Nanobody mutations against a Marivivens acetolactate synthase

The target is acetolactate synthase from Marivivens, possibly a single domain of it: MPSGLSVTLHEVIAEEGLTRFRFIAPAIADLDYADVSADIATLCETVAIPSLDEGVEQVVISLSAEIVPFGETAPEITQFFDPFVIEDGRCMWEPF

The starting nanobody, numbered sequentially like the target, is: DVQLVESGGGLVQPGGSLRLSCAASGDGVIFLIAGWYRQAPGKQRELVATILRNGSTTYADSVKGRFTISRDNAKNTVYLQMNSLRPEDTAVYYCNADIRTAGGPNDEYWGQGTLVTVSS

Co-folded model of the target and the binder:
Amino acid sequence: MPSGLSVTLHEVIAEEGLTRFRFIAPAIADLDYADVSADIATLCETVAIPSLDEGVEQVVISLSAEIVPFGETAPEITQFFDPFVIEDGRCMWEPF
Amino acid sequence: DVQLVESGGGLVQPGGSLRLSCAASGDGVIFLIAGWYRQAPGKQRELVATILRNGSTTYADSVKGRFTISRDNAKNTVYLQMNSLRPEDTAVYYCNADIRTAGGPNDEYWGQGTLVTVSS
Repeated sequence: MPSGLSVTLHEVIAEEGLTRFRFIAPAIADLDYADVSADIATLCETVAIPSLDEGVEQVVISLSAEIVPFGETAPEITQFFDPFVIEDGRCMWEPF
Repeated sequence: DVQLVESGGGLVQPGGSLRLSCAASGDGVIFLIAGWYRQAPGKQRELVATILRNGSTTYADSVKGRFTISRDNAKNTVYLQMNSLRPEDTAVYYCNADIRTAGGPNDEYWGQGTLVTVSS
């Protein structure tokens, strides 16, 4: 990873038009978003893009310091997320 | 610090309409992606609709043409307008949002759920 971060893909949730790639990276507990934003973009291009089903328009890449089951709120666990729009086989970071 | 508060659920007859609201508390809240999920008794939670910060939306096939997701950034609120309701839409509806706060980490939040019952 660009930051040297070690990540493990924990879960892929494929929904209509949206796929979430959920990674575990314990070291982010002590990091800020700016430390890992390039890693998140890299994961979208290198892991999500090759794995996408046809017709997926949106991807969310998440990093979590610990496993958080989907459907639960855990504000005490460090997490970073970025959504991407898929255009021409590329991850386009959501504007704004 | 951030909480999602759902409202608007209730009992409605088939063919009726309801509007669900999901308001985020907190200063400097930016929705990165928000959506509505639902869970009927004995079934897995399923995606209903999503909306990105740029306004892009997706819908489950079962609700296309009947449900509309929208948001009001000034109020930090996401809405689900549900029209032409059917008994199979009966479920607990959960708001989900990936939220960035100014200077802080992003986090994923879920509301506690609001019950929608469609029954004659």

All structures and outcomes here are computed predictions, with no experimental check.

Trial 1 puts p.Thr58Met and p.Tyr109Asn into the starting binder, our first reference, and the variant is predicted to perform on a par with it. In CDR2, Thr58 touches the target's Gln58, while the longer methionine also reaches Gly17 and Glu57. In CDR3, the small Asn109 nearly loses the contact tyrosine makes with target Thr73. Gains and losses may cancel, and neither mutation is kept.

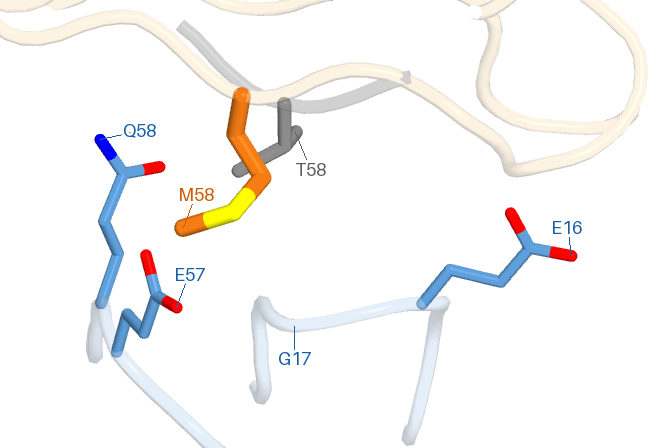
p.Thr58Met near target Gly17, Glu57 and Gln58, with the old side chain gray, the new one orange and target residues blue. In every panel, a dashed line is a polar contact in that particular model; only those that persist from model to model count as bonds in the text.

Trial 2 makes p.Arg100Lys and p.Asn106Gln, both in CDR3, and the target is predicted to be engaged better than by the reference. Arg100 hydrogen bonds to target Tyr33 and forms a salt bridge with Asp82, whereas lysine finds no lasting partner. Gln106 does what asparagine did, lying against target Phe80 and Phe81 and bonding to the Phe81 backbone. These contacts don't explain the gain. Both mutations enter the reference.

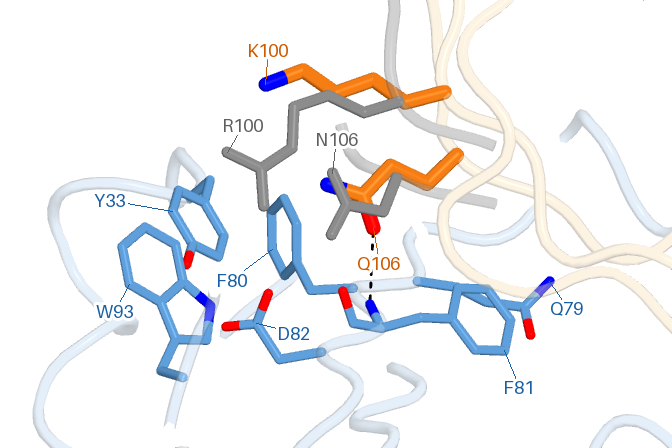
p.Asn106Gln and p.Arg100Lys with target Tyr33, Phe80, Phe81 and Asp82.

Trial 3 is p.Glu108Asp in CDR3, and the predicted grip on the target tightens. Aspartate, one methylene shorter, stays against target Phe70 and Phe81 but gives up the salt bridge to Arg20 and the backbone hydrogen bond to Thr73. Binder Pro105 now meets target Pro75. Perhaps the shorter side chain lets the loop settle more comfortably. The mutation is carried forward.

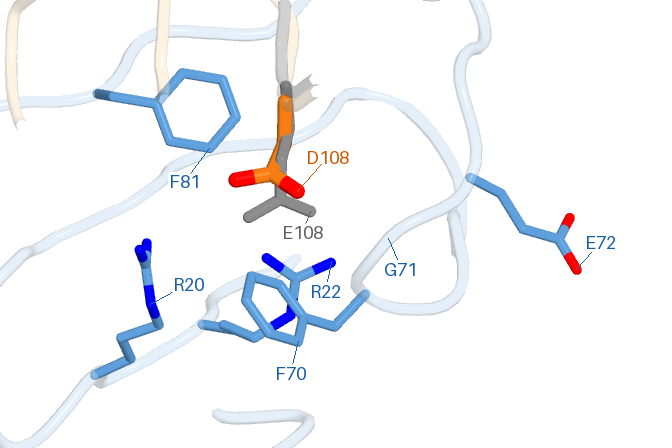
p.Glu108Asp among target Arg20, Arg22, Phe70 and Phe81.

Trial 4 combines p.Ile33Leu in CDR1 with p.Arg53Phe in CDR2, a form predicted to perform worse than the reference. Leucine leaves isoleucine's hydrophobic partners, target Leu18 and Val60, for Pro83. Where Arg53 only grazes the target, phenylalanine spreads over Pro83, Val85, Trp93, Glu94 and Phe96. That extra contact is not enough to make the pair favorable, and both are dropped.

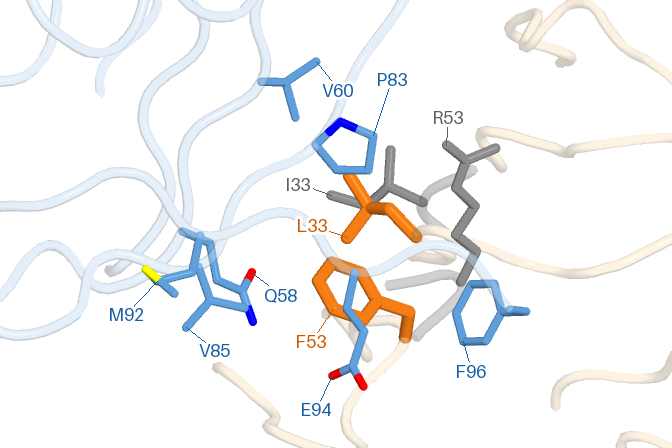
p.Arg53Phe and p.Ile33Leu with target Val60, Pro83, Val85, Glu94 and Phe96.

With p.Asn54Tyr and p.Asp107Asn in trial 5, modelled engagement is better than the reference's. In CDR2, Asn54 simply rests on target Glu94. Tyrosine adds contact with Phe96, and the backbones of binder residues 53 to 55 now hydrogen bond to Glu94. In CDR3, Asn107 keeps the hydrogen bond to target Gln79 but lets go of Thr73 and Ala74. Better seating of CDR2 could explain the gain, as could shedding a negative charge against an acidic target. Both are kept.

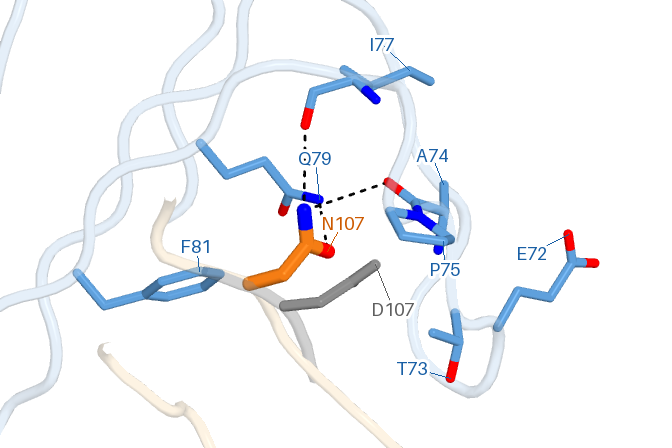
p.Asp107Asn beside target Thr73, Ala74, Pro75 and Gln79.

Trial 6 brings p.Leu52Pro and p.Tyr54Ser to CDR2, and the predicted grip loosens sharply. Proline retains leucine's contacts with target Gln58 and Glu94 but misses Pro83. Serine hydrogen bonds to Glu94 but loses Phe96, and the backbone bonds from binder Gly55 and Ser56 to Glu94 disappear. Proline's constrained backbone may distort the loop, though serine could share the blame. The reference stands.

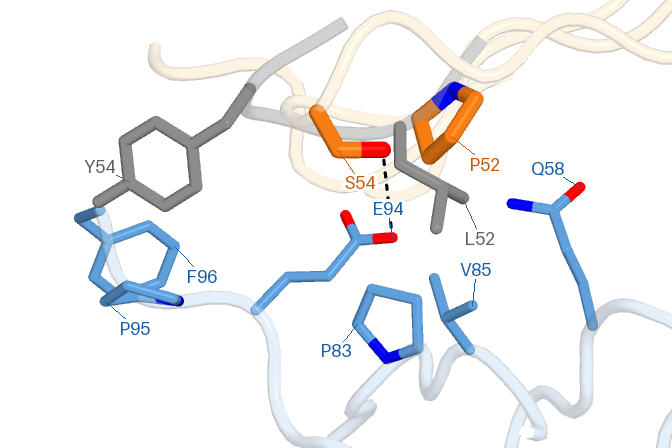
p.Leu52Pro and p.Tyr54Ser with target Gln58, Pro83, Glu94 and Phe96.

Trial 7 is p.Thr58Val, predicted to perform about as well as the reference. Replacing a hydroxyl with a methyl preserves the shape and the contacts with target Glu57 and Gln58, and adds Gly17. The hydroxyl seems dispensable, but the reference stays unchanged.

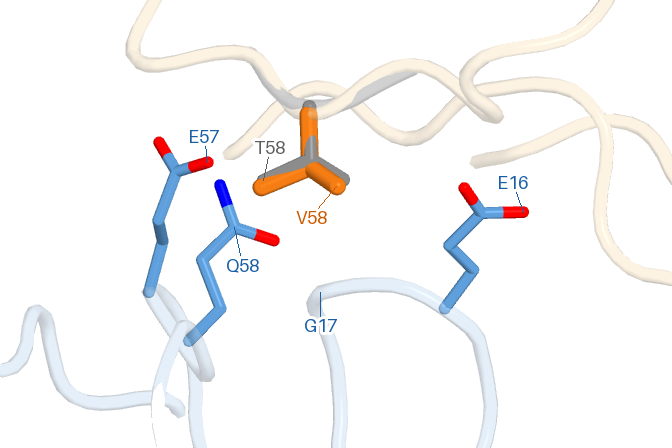
p.Thr58Val near target Gly17, Glu57 and Gln58.

With p.Tyr54Leu and p.Asn107Gly in trial 8, the target is predicted to be engaged far worse. Leucine holds on to target Glu94 but not Phe96, and binder Gly55 and Ser56 again lose their backbone bonds to Glu94. Glycine has no side chain to bond with target Gln79 and only brushes Phe81. Either loop could be responsible, and neither mutation stays.

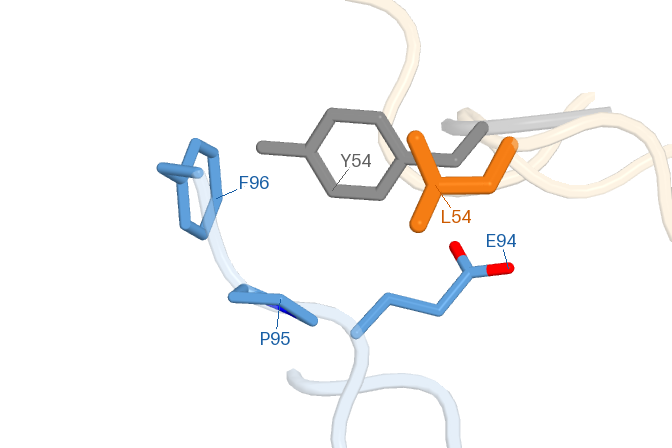
p.Tyr54Leu facing target Glu94, Pro95 and Phe96.

Trial 9 makes p.Tyr54Arg alone, and the modelled grip loosens greatly. Arginine might look like a natural partner for target Glu94, but it touches that residue without forming a salt bridge. Position 54 loses Phe96, and the backbone bonds from binder residues 53 to 56 to Glu94 vanish. The cost probably comes from unsettling the whole turn, so tyrosine remains.

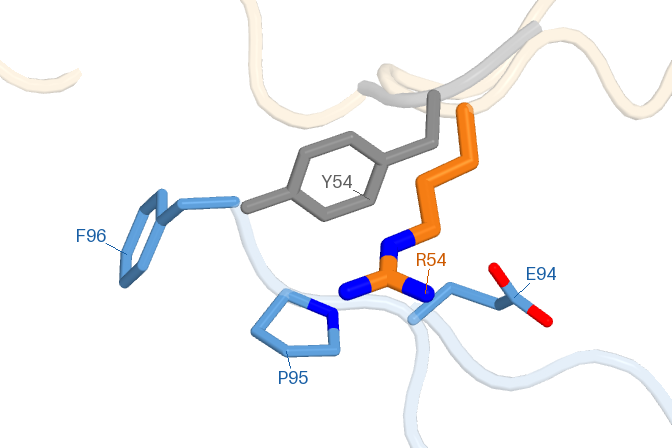
p.Tyr54Arg facing target Glu94, Pro95 and Phe96.

Trial 10 pairs p.Tyr54Arg with p.Asp108Glu, and this form is predicted to perform far worse than the reference. Glutamate keeps aspartate's contact with target Phe81 and adds salt bridges to Arg20 and Arg22. Arg54, as before, lacks tyrosine's Phe96 contact and backbone bond to Glu94. The ion pairs do not rescue it, and both mutations are discarded.

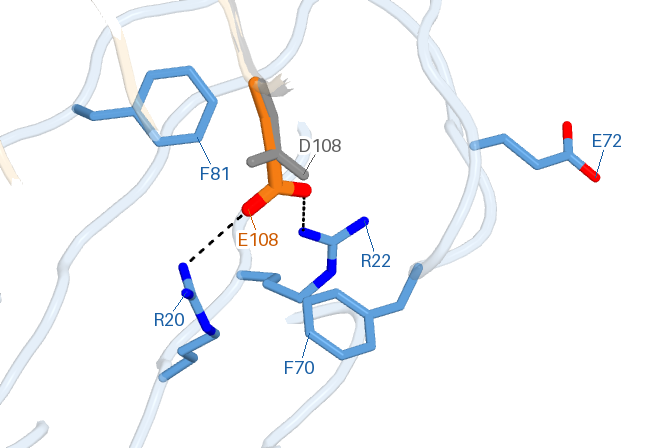
p.Asp108Glu with target Arg20, Arg22, Phe70 and Phe81.

With p.Thr58Val and p.Asp98Ile in trial 11, predicted engagement improves on the reference. Val58 again adds target Gly17. In CDR3, Ile98 gives up aspartate's salt bridge to target Arg20 and stays against Phe81, while binder Tyr37 picks up a hydrogen bond to Arg20. Since p.Thr58Val alone made little difference on this same reference, p.Asp98Ile is the likely source of the gain. An aromatic ring plausibly suits a hydrocarbon neighbor better than a carboxylate, which is costly to strip of water. Both are carried forward.

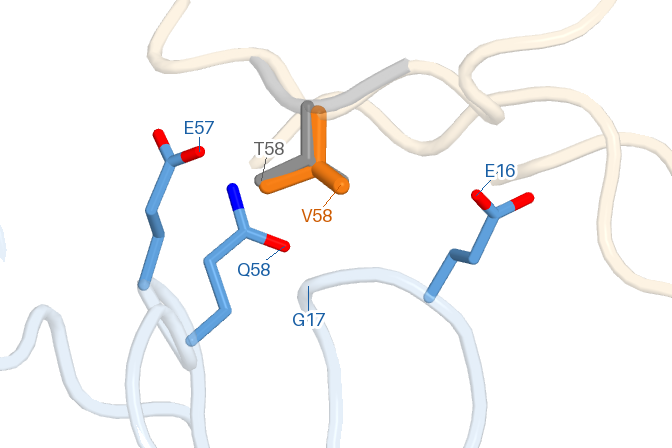
p.Thr58Val beside target Glu16, Gly17, Glu57 and Gln58.

Trial 12 makes p.Leu32Lys in CDR1 and p.Arg53Asp in CDR2, and the predicted grip loosens. Lysine keeps leucine's contact with target Pro83, adding a salt bridge to Asp82 and a hydrogen bond to the Phe81 backbone. Asp53 loses arginine's backbone bond to target Glu94 and sets a negative charge beside it. Repulsion is a reasonable suspect, although binder Ile33 also slips off target Leu18 and Val60. Neither is kept.

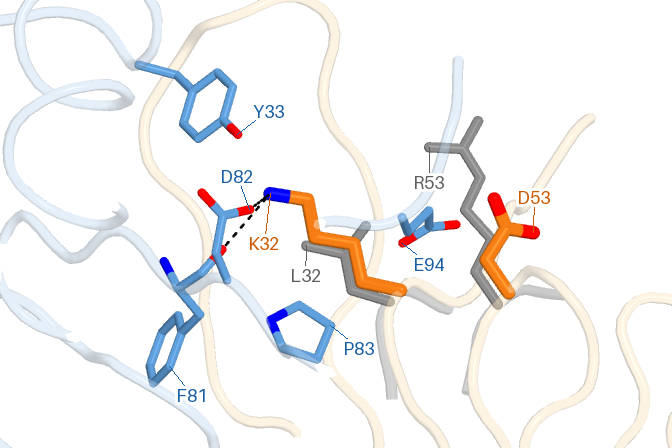
p.Leu32Lys and p.Arg53Asp with target Phe81, Asp82, Pro83 and Glu94.

Trial 13 combines p.Asn107Leu and p.Tyr109Phe, a form predicted to perform worse than the reference. Leucine touches target Pro75 as asparagine does, but cannot hydrogen bond to Gln79. Phe109 preserves tyrosine's contact with target Thr73. The missing polar bond is the likelier cause, though it is not isolated here. The reference stands.

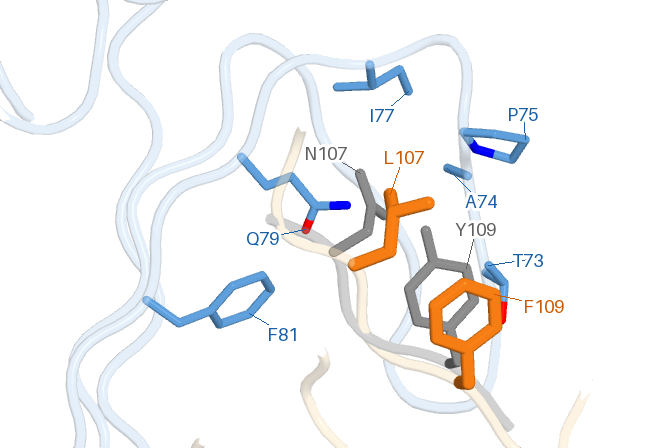
p.Asn107Leu and p.Tyr109Phe with target Thr73, Pro75 and Gln79.

With p.Tyr54Ser and p.Asn107Gly in trial 14, modelled engagement is worse than the reference's. Serine bonds to target Glu94 but leaves Phe96, and binder residues 53, 55 and 56 lose their backbone bonds to Glu94. Gly107 gives up target Pro75 and Gln79. Both loops lose contacts, so the cost cannot be apportioned, and both mutations are dropped.

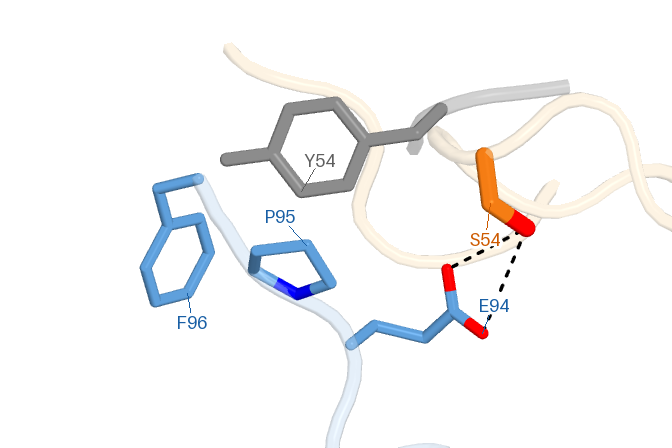
p.Tyr54Ser facing target Glu94, Pro95 and Phe96.

Trial 15 is p.Ile33Val, and the predicted grip neither tightens nor loosens appreciably. The shorter side chain leaves target Leu18 and Val60 and touches Pro83, which binder Leu32 vacates. Isoleucine's particular contacts therefore look nonessential, though it stays in the reference.

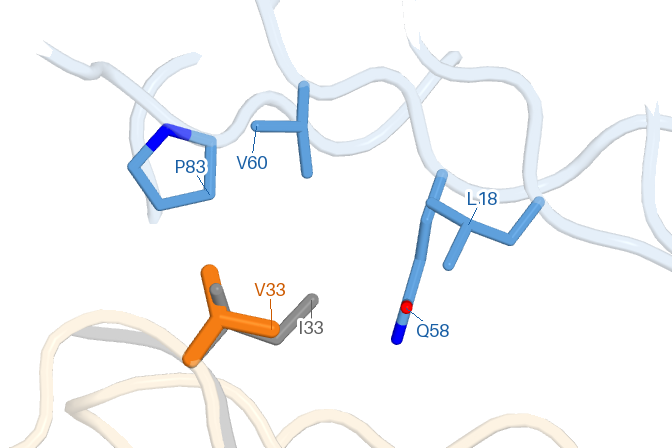
p.Ile33Val among target Leu18, Val60 and Pro83.

Trial 16 joins p.Ile33Val with p.Ser56Gly, and the variant is predicted to perform far worse. Val33 shifts to target Pro83 as before. In CDR2, Ser56 bonds to target Glu94 through both side chain and backbone, whereas glycine keeps only the backbone bond to Gln58. Binder Leu52 and Gly55 lose Glu94 too. Because valine alone was tolerated, the evidence points to Ser56, whose hydroxyl probably helps fix the turn around the carboxylate. Neither is kept.

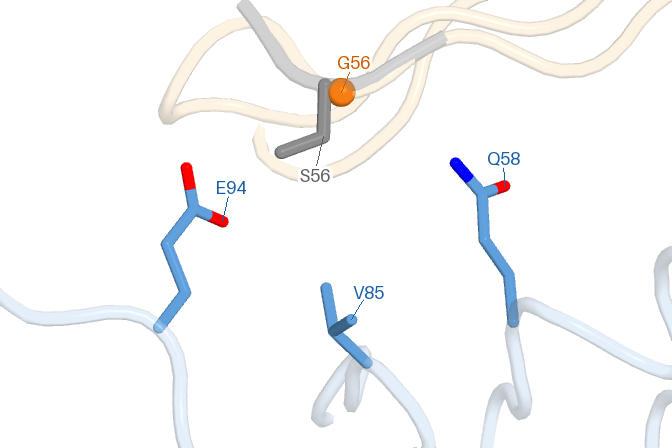
p.Ser56Gly with target Gln58, Val85 and Glu94.

With p.Ile33Leu and p.Tyr54Gly in trial 17, the target is predicted to be engaged about as well as by the reference. Leu33 only skims target Leu18, Arg20 and Val60. Gly54 keeps its backbone bond to target Glu94 but loses the ring's contacts, and binder Arg53 and Gly55 lose their bonds to Glu94. However, binder Ile30 and Leu32 now cover target Phe96, and Arg53 forms a salt bridge with Asp82. This rearrangement may compensate, so tyrosine is not strictly required. The reference is unchanged.

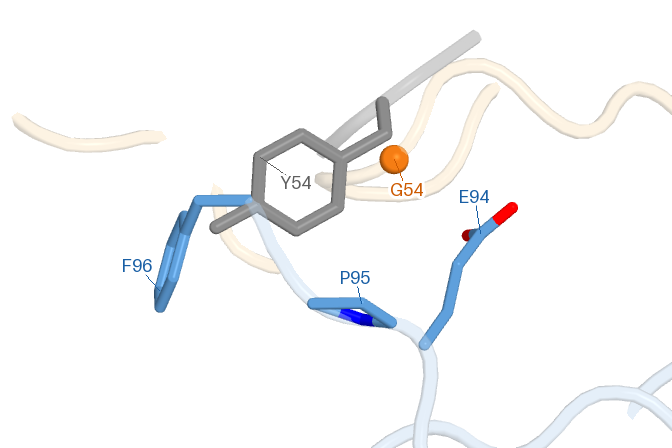
p.Tyr54Gly facing target Glu94, Pro95 and Phe96.

Trial 18 makes p.Leu52Ile and p.Asp108Leu, and the predicted grip loosens sharply. Isoleucine keeps target Gln58 and Pro83 but loses Glu94, as do the backbones of binder Arg53 and Gly55. Leu108 adds target Phe70 to aspartate's Phe81 contact. Branching close to the backbone at position 52 may disturb CDR2, but the change at 108 could also contribute. Both are dropped.

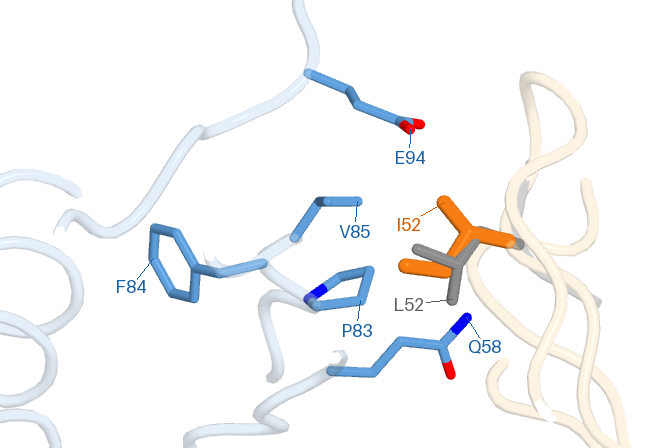
p.Leu52Ile with target Gln58, Pro83 and Glu94.

The best design overall is the one from trial 11, predicted to bind far better than the start, with a confidently modelled interface. It carries p.Asn54Tyr, p.Thr58Val, p.Asp98Ile, p.Arg100Lys, p.Asn106Gln, p.Asp107Asn and p.Glu108Asp.

Its sequence is: DVQLVESGGGLVQPGGSLRLSCAASGDGVIFLIAGWYRQAPGKQRELVATILRYGSTVYADSVKGRFTISRDNAKNTVYLQMNSLRPEDTAVYYCNAIIKTAGGPQNDYWGQGTLVTVSS

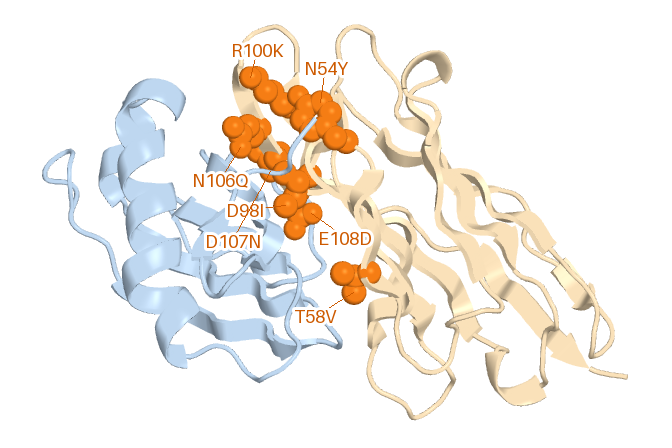
The whole final complex, with the target pale blue, the binder pale orange and side chains that differ from the start as orange spheres.

So what does this target want? The predictions favor a CDR2 turn that wraps target Glu94 in backbone hydrogen bonds, supported by the binder's Ser56 hydroxyl, Leu52 against target Pro83 and Tyr54 against Phe96. Tyrosine is the best-supported choice at 54, and of its replacements only glycine, alongside p.Ile33Leu, held level.

In CDR3 they favor hydrophobic Ile98 against target Phe81, the short Asp108 over glutamate, and amides at 106 and 107 that can bond to the target's Phe81 backbone and Gln79. The case for those amides rests on paired mutations. The binder's framework also contributes, with Tyr37 bonding to target Glu15 and Arg20 and Trp110 lying along Phe70 to Glu72, though neither was varied. Binder positions 33 and 58 both tolerate valine.

The predictions argue against arginine at binder position 54 and glycine at 56, and less certainly against replacing Leu52, putting an acid at 53 or losing the hydrogen bond at 107. They also give little reason to chase salt bridges here, since designs improved while giving them up at binder positions 98, 100 and 108.